Designing a minibinder against a putative acetyltransferase from Hyphomonas

Target sequence: MIPPTLTTDRLILRPFEEADYPHAVAMWGDADVVRYIGGVTRSPQDVWFASVRGRGMWDVKGFGYWTVIDRETGTWLGEAGFSDFKRGMTPDLSEWPEAGWAFGRASWGRGIGSEVVKRMHAWLDETHPGKSVCIIDEANTASRRVAEKAGYMLWTMSALRDHPVTVYHRLP

Starting minibinder: DEERERELLRSLRRFLRAYRRWLERKGKSPEEIRAALRERAREYAAKNDLPYSDDDEDDVIAEVMR

This is the structural model for those sequences.
């Protein structure tokens, strides 16, 4: 499937492009950014393969990840979307689109996360009606708030390796 | 219903074991850990309408703290 481009009043959500790669490397290599999303920076190689998988998800599942761009300035702000990560955790999340997002420092304190997550779910409701899920690290209060504003509710709790995670679902 | 409640309790225990270990890595005392586990478990039970008596709580916390 050709990945769609979405817009809001101040944002463009478009597919990953190779020119985005240095920005994604900078974000995922920033210890302050990853502090509340796993706590481990990513190597440039891991970022590359994750970006390519995010593009490939569109072809395999009909959903995937967007790059988030400031519409006025062209500034790269982060990434967000849906995936099937085949996590191998309990519960098994593979039946449903799994929402995820990560934003760099340029986006913080501006309501960007909520704006993006609401917009991508408007698209999901139109194209893939049904349940979606997300997992949120217990320490990540900001992401919990973003998910709740988009209609996610606590479903269950689990662990992903050494990290307590809360599993949320969003029902149609 | 009983199967759903058992699944919720299994998921709660899984989470609490990870949460305990995470709090230990942060240097929390056993007393602080028990308090954090109780608070989060009560929130989870309430949000899921899970029957969760004081005796259930004592059993779950004791098991997780072992």
């Amino acid at each position: 499937m050709i990945p769609p481009t979405l817009t809001t009043d101040r944002l463009i959500l478009r597919p990953f492009e190779e020119a985005d790669y240095p920005h994604a490397v900078a974000m995922w290599g920033d210890a302050d950014v990853v502090r509340y999303i796993g706590g481990v920076t990513r190597s440039p190689q891991d970022v590359w393969f994750a970006s390519v998988r995010g593009r490939g998800m569109w072809d395999v599942k009909g959903f995937g990840y967007w790059t988030v761009i400031d519409r006025e300035t062209g500034t790269w702000l982060g990434e967000a979307g849906f995936s099937d990560f085949k996590r191998g955790m309990t519960p098994d999340l593979s039946e449903w689109p799994e929402a995820g997002w990560a934003f760099g420092r340029a986006s913080w304190g501006r309501g960007i996360g909520s704006e993006v997550v609401k917009r991508m779910h408007a698209w999901l409701d139109e194209t893939h009606p049904g349940k979606s899920v997300c997992i949120i690290d217990e320490a990540n209060t900001a992401s919990r708030r973003v998910a709740e504003k988009a209609g996610y509710m606590l479903w269950t709790m689990s662990a992903l390796r050494d990290h307590p995670v809360t599993v949320y679902h969003r029902l149609p | 219903d009983e199967e759903r409640e058992r699944e919720l309790l299994r998921s709660l225990r899984r989470f609490l074991r990870a949460y305990r270990r995470w709090l230990e890595r942060k240097g929390k005392s056993p007393e602080e850990i028990r308090a954090a586990l109780r608070e989060r478990a009560r929130e989870y039970a309430a949000k899921n309408d899970l029957p969760y008596s004081d005796d259930d709580e004592d059993d779950v916390i004791a098991e997780v703290m072992r």

The structures and outcomes described here come from computation and have not been checked by experiment.

The first variant, Arg14Tyr, was predicted to bind more weakly than the starting design. It replaced a flexible, charged side chain in the binder's first helix with an aromatic ring. Neither version could be placed reliably on the target, so no contact explained the difference.

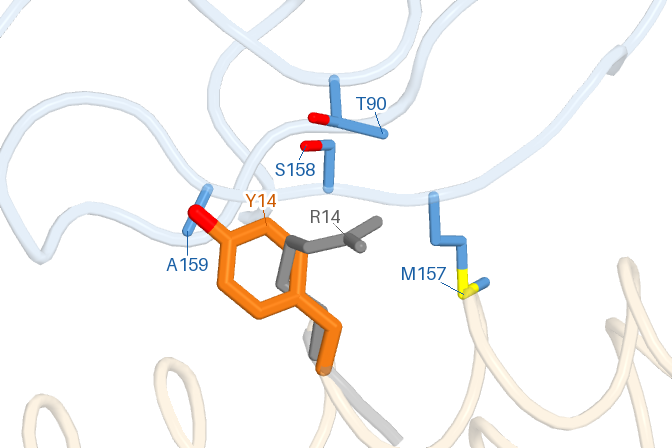
Arg14Tyr near target Thr90 and Met157 to Ala159, with the old side chain in gray, the new one in orange and target residues in blue. In every panel, a dashed line is a polar contact in that particular model; the description keeps to bonds found in a majority of the models.

Tyr19Asp, in the same helix, was also expected to be a weaker binder. Aspartate is poorly suited to the middle of a helix, which may have mattered, but the binding position was still too uncertain to say.

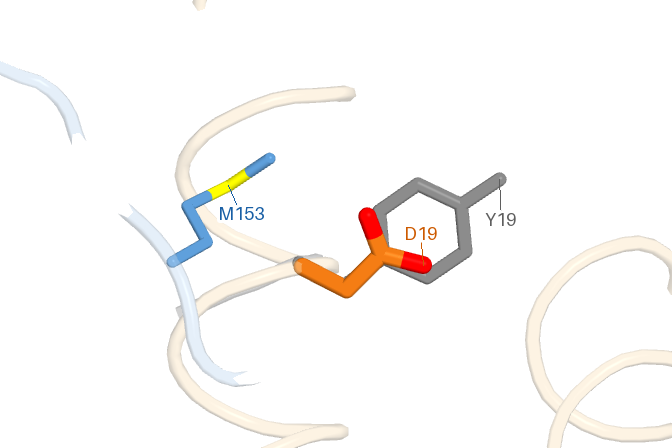
Tyr19Asp near target Met153, with the old binder laid onto the new pose.

With Asn48Phe, in the second helix, the binder was predicted to bind far more tightly. The asparagine version had no dependable placement, whereas the phenylalanine settled against a target strand, touching Leu154, Trp155, Thr156 and Met157. A large nonpolar ring can shield such a greasy patch from water, and this probably gave the binder an anchor. The variant became the working design.

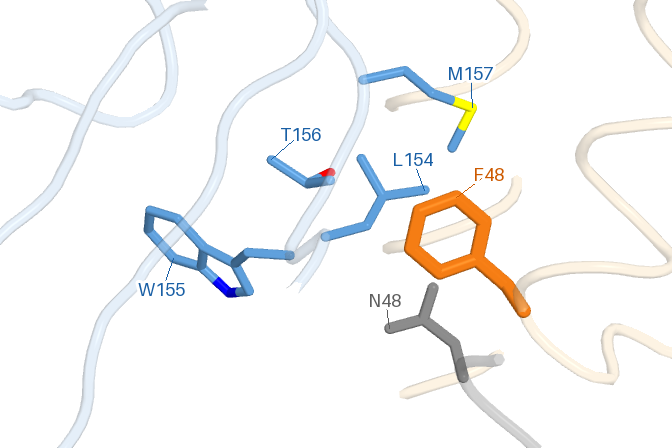
Asn48Phe with target Leu154, Trp155, Thr156 and Met157.

Arg25Glu weakened predicted binding. In the first helix, the arginine had donated a hydrogen bond to the backbone of target Asp162, and the glutamate made no lasting contact. Glutamate cannot donate that bond, and its negative charge was probably unwelcome near an aspartate, so Arg25 stayed.

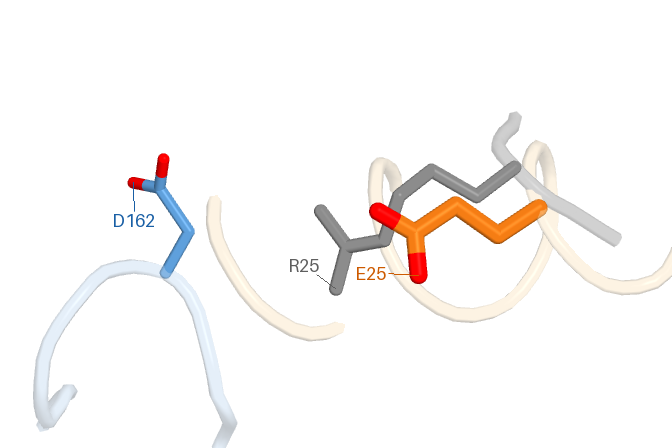
Arg25Glu with target Asp162.

Ala18Gly was expected to be a much weaker binder. The alanine, in the first helix, had nestled against target Ala159, His163 and Pro164, and without its methyl group the binder no longer had a well-defined position. Glycine likely both left a gap and loosened the helix.

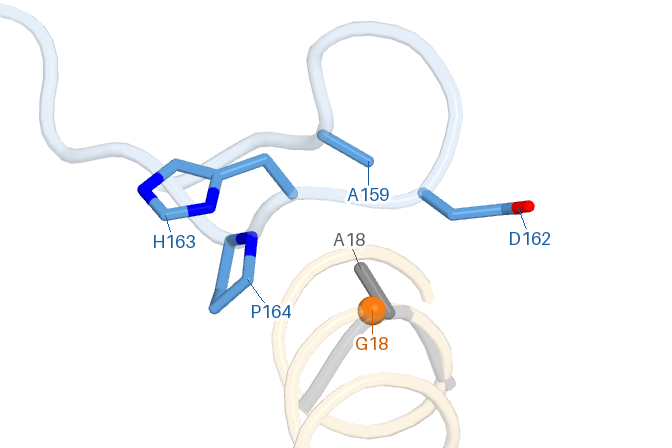
Ala18Gly laid onto the earlier design's pose, with target Ala159, Asp162, His163 and Pro164.

One helical turn along, Arg21His left predicted binding about the same. Both side chains only grazed target Asp162, so there was apparently little to lose at this stage. The working design kept its arginine.

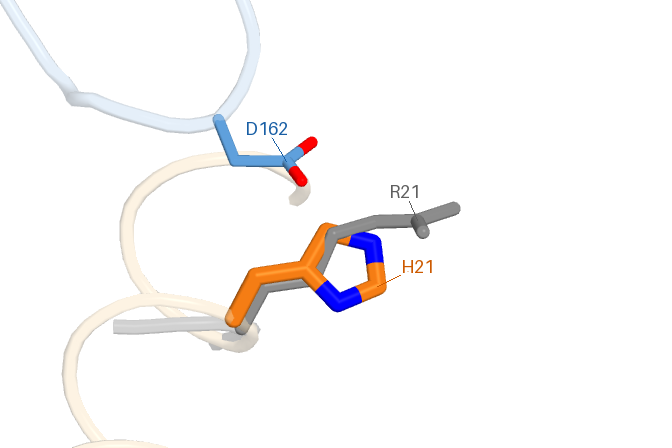
Arg21His with target Asp162.

Glu43Arg, in the second helix, made no real difference to predicted binding and was not kept. The glutamate had no consistent partner, while the arginine formed a salt bridge with target Glu138. Exposed charge pairs often gain little, because both partners must give up favorable contacts with water.

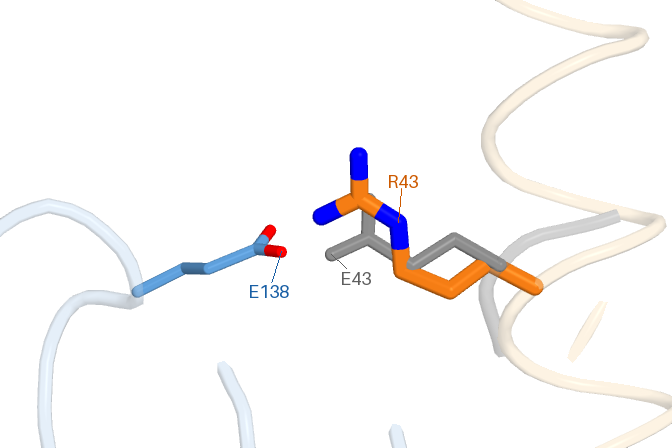
Glu43Arg with target Glu138.

Next door, Tyr44Phe was predicted to bind more tightly. The tyrosine had rested against target Glu138, Met157 and Thr166, and the phenylalanine kept the last two while trading Glu138 for Leu154. Removing the hydroxyl plausibly suited the ring to the nonpolar patch already used by the binder's Phe48. This mutation joined the working design.

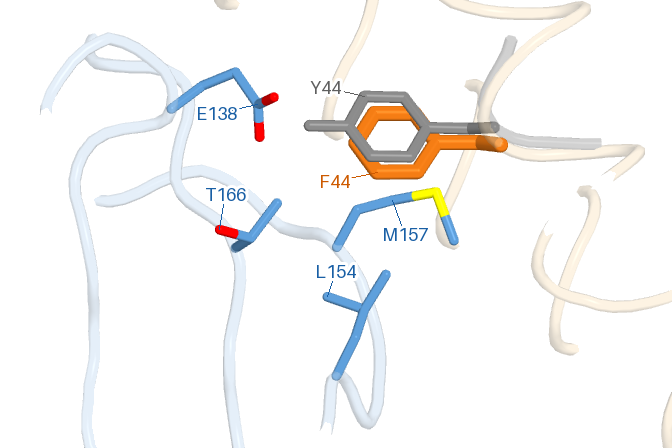
Tyr44Phe with target Glu138, Leu154, Met157 and Thr166.

Ala35Arg was expected to bind about as well as the working design and was set aside. Neither residue at this second-helix position held a contact with the target. The binder's Ala18 and Arg21 both came to rest against target Asp162, without evident benefit.

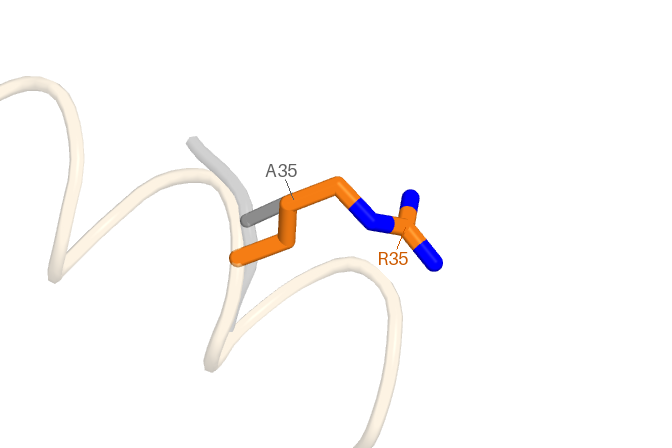
Ala35Arg, with no target residue close enough to be drawn.

For Ala18Val, the prediction was much weaker binding. The alanine's fit against target Ala159, His163 and Pro164 gave way to an uncertain placement of the whole binder. Valine's branched side chain is bulkier and less comfortable in a helix. Together with the glycine result, this suggested a site that needed a small, helix-friendly residue.

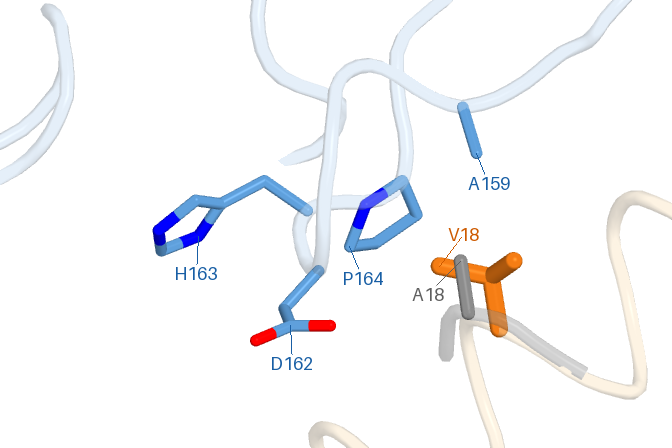
Ala18Val with target Ala159, Asp162, His163 and Pro164.

Trp22Arg, in the first helix, was expected to be a stronger binder. The tryptophan had leaned on target Pro164, and the arginine kept that contact while adding salt bridges to Asp137 and Glu138. Its long stem and charged tip seemed well matched to a proline beside two acids.

Other contacts shifted too. The binder's Arg4 gained a hydrogen bond to the backbone of target Trp155, its Leu8 met Thr156, and its Phe15 met Ser158. Meanwhile, its Leu12 eased away from target Met157 and its Ala18 from Ala159. The mutation was carried into the working design.

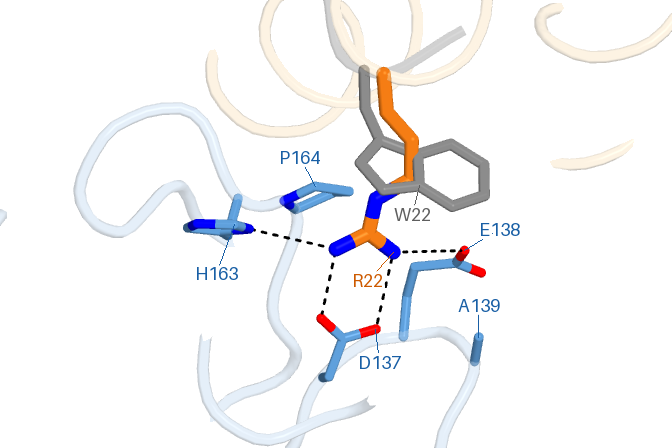
Trp22Arg with target Asp137, Glu138, Ala139, His163 and Pro164.

Phe15His was predicted to bind more weakly. From the middle of the first helix, the phenylalanine had touched target Glu138, Met157, Ser158, Pro164 and Val165. Histidine kept all but Glu138 and added hydrogen bonds to the backbone of Ser158 and Val165. The binder's Lys47 gained a salt bridge to target Glu138, but its Tyr19, Arg22 and Arg40 all lost their hold on that residue. The new polar bonds apparently did not make up for those losses and a less hydrophobic ring.

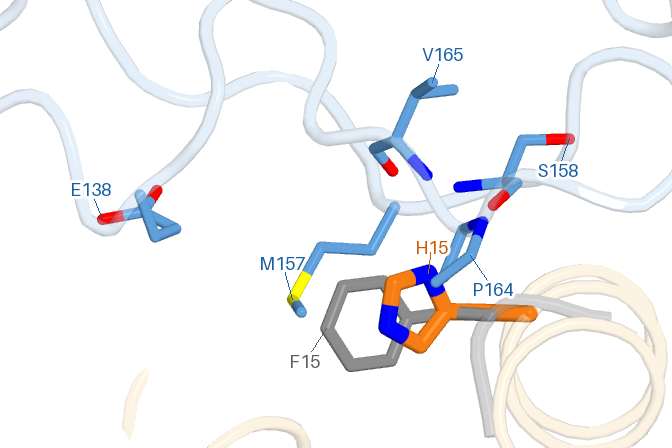
Phe15His with target Glu138, Met157, Ser158, Pro164 and Val165.

Ala18Val, tried again now that the working design carried Arg22, was once more expected to be a far weaker binder. Here the alanine lay against target Asp162 and Pro164, and valine again left the binder's position unresolved. The added salt bridges evidently could not offset a poor fit at this spot.

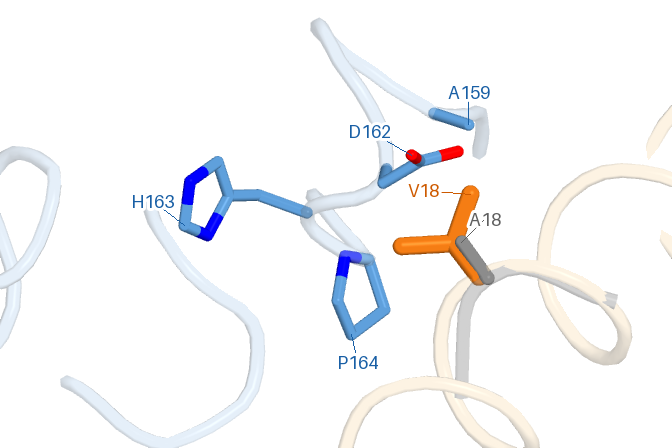
Ala18Val laid onto the earlier design's pose, with target Ala159, Asp162, His163 and Pro164.

Arg14Gln gave a weaker predicted binder. The arginine had lain against Thr90 in a target loop, while the shorter glutamine only brushed Thr90, Ser158 and Ala159. The binder's Glu7 reached target Pro91, and its Ser11 bonded to the backbone of Met157. However, its Leu8 lost target Thr156, and its Tyr19 lost Glu138 and Pro164. Since tyrosine had also fared worse here, arginine's combination of reach and charge may have helped seat the helix.

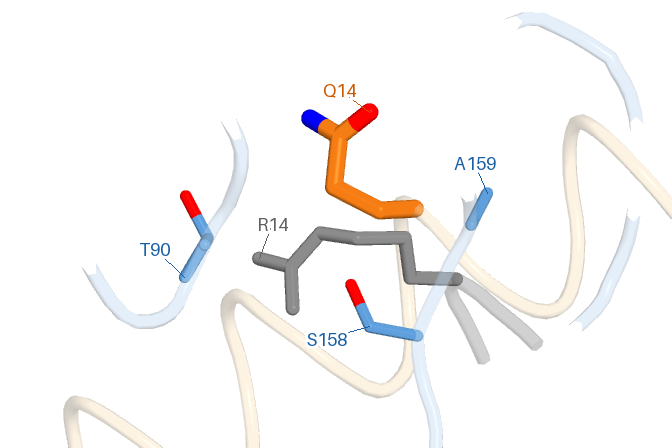
Arg14Gln with target Thr90, Ser158 and Ala159.

With Leu12Ala, predicted binding was essentially unchanged. The leucine, in the first helix, had only skimmed target Met157, whereas the alanine sat against it. The binder's Arg25 also gained a salt bridge to target Asp162. Leucine's bulk seemed dispensable, but the working design stayed as it was.

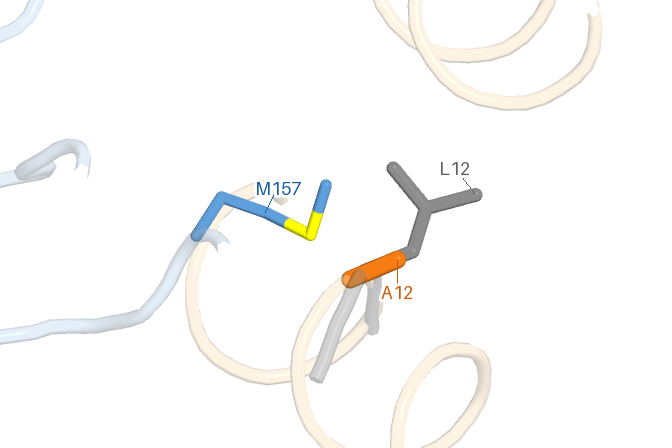
Leu12Ala with target Met157.

The neighboring mutation Ser11Gly was likewise expected to bind about equally well and was not adopted. Serine had hydrogen-bonded to target Thr156 and touched Met157, while glycine made only glancing contact with those residues and Ser158. That hydrogen bond apparently contributed little.

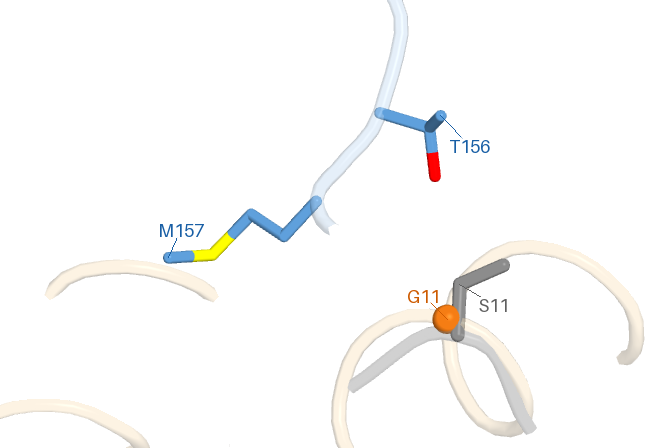
Ser11Gly with target Thr156 and Met157.

Arg40Tyr, in the second helix, brought no clear change in predicted binding. The arginine's salt bridge to target Glu138 disappeared, and the tyrosine instead lay against Met153 and His169 and hydrogen-bonded to the backbone of Leu154. The whole binder sat differently, so this could not be read as a simple exchange of contacts. Arg40 was retained.

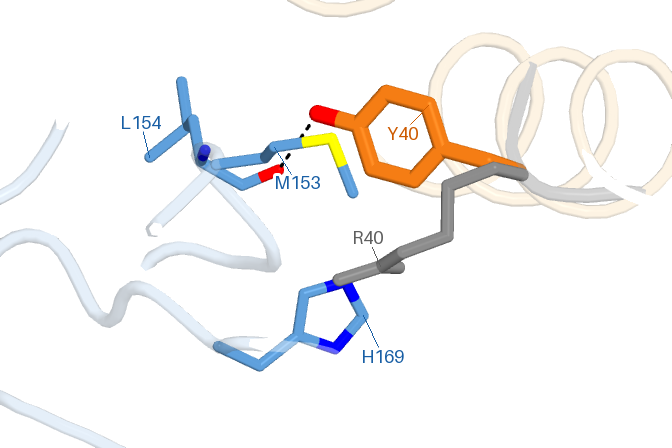
Arg40Tyr with target Met153, Leu154 and His169, with the old binder laid onto the new pose.

Leu12Phe was predicted to be neither a stronger nor a weaker binder, and Leu12 remained. Where leucine had made scant contact with target Met157, phenylalanine pressed against it, and the two backbones formed a hydrogen bond. The binder's Ser11 also bonded to that methionine's backbone. With alanine, leucine and phenylalanine all faring alike, size seemed to matter little here.

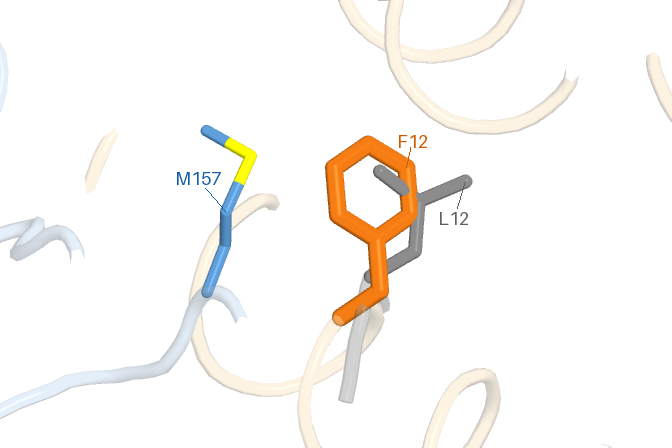
Leu12Phe with target Met157.

Arg21Tyr was predicted to bind far more weakly. By now the arginine formed a salt bridge with target Asp162, which the tyrosine could only lean against. The binder's Leu8 also lost target Thr156, and its Tyr19 and Arg22 lost their contact and salt bridge, respectively, with Glu138. Histidine had been tolerated before the Asp162 bridge formed, so the cost may have come from breaking that bridge, from tyrosine's bulk shifting the helix, or both.

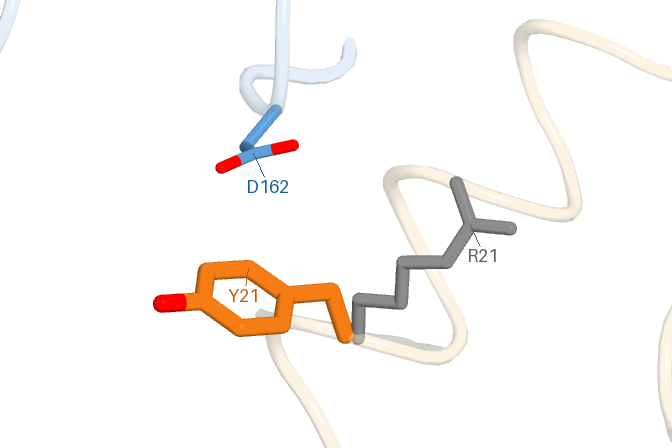
Arg21Tyr with target Asp162.

The best design overall combined Asn48Phe, Tyr44Phe and Trp22Arg. It was expected to be a much stronger binder than the starting design, and its interface was modelled with confidence.

Final minibinder: DEERERELLRSLRRFLRAYRRRLERKGKSPEEIRAALRERAREFAAKFDLPYSDDDEDDVIAEVMR

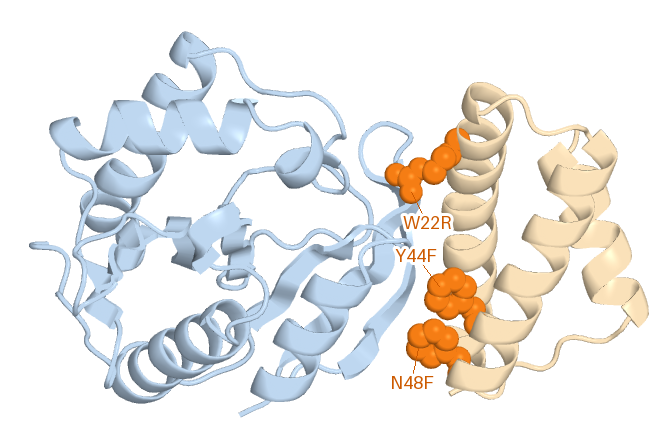
The whole final complex, with the target in pale blue, the binder in pale orange and side chains that differ from the start as orange spheres.

The predictions favored nonpolar rings over the target strand running from Leu154 to Met157. Phenylalanine at binder position 48 brought the largest gain, and phenylalanine was preferred to tyrosine at 44. At 15, facing target Met157, Pro164 and Val165, it was preferred to histidine. Position 18, close against target Asp162 and Pro164, called for alanine.

Around that core, the predictions favored arginines: at binder position 22 for target Asp137 and Glu138, at 21 and 25 toward Asp162, and at 14 against Thr90. Binder positions 11, 12, 35 and 43 tolerated the changes tried.

The changes to avoid, by these predictions, were glycine or valine at 18, tyrosine at 21, glutamate at 25, histidine at 15, tyrosine or glutamine at 14 and, on less certain structural grounds, aspartate at 19. An extra hydrogen bond or salt bridge was not enough on its own to improve predicted binding.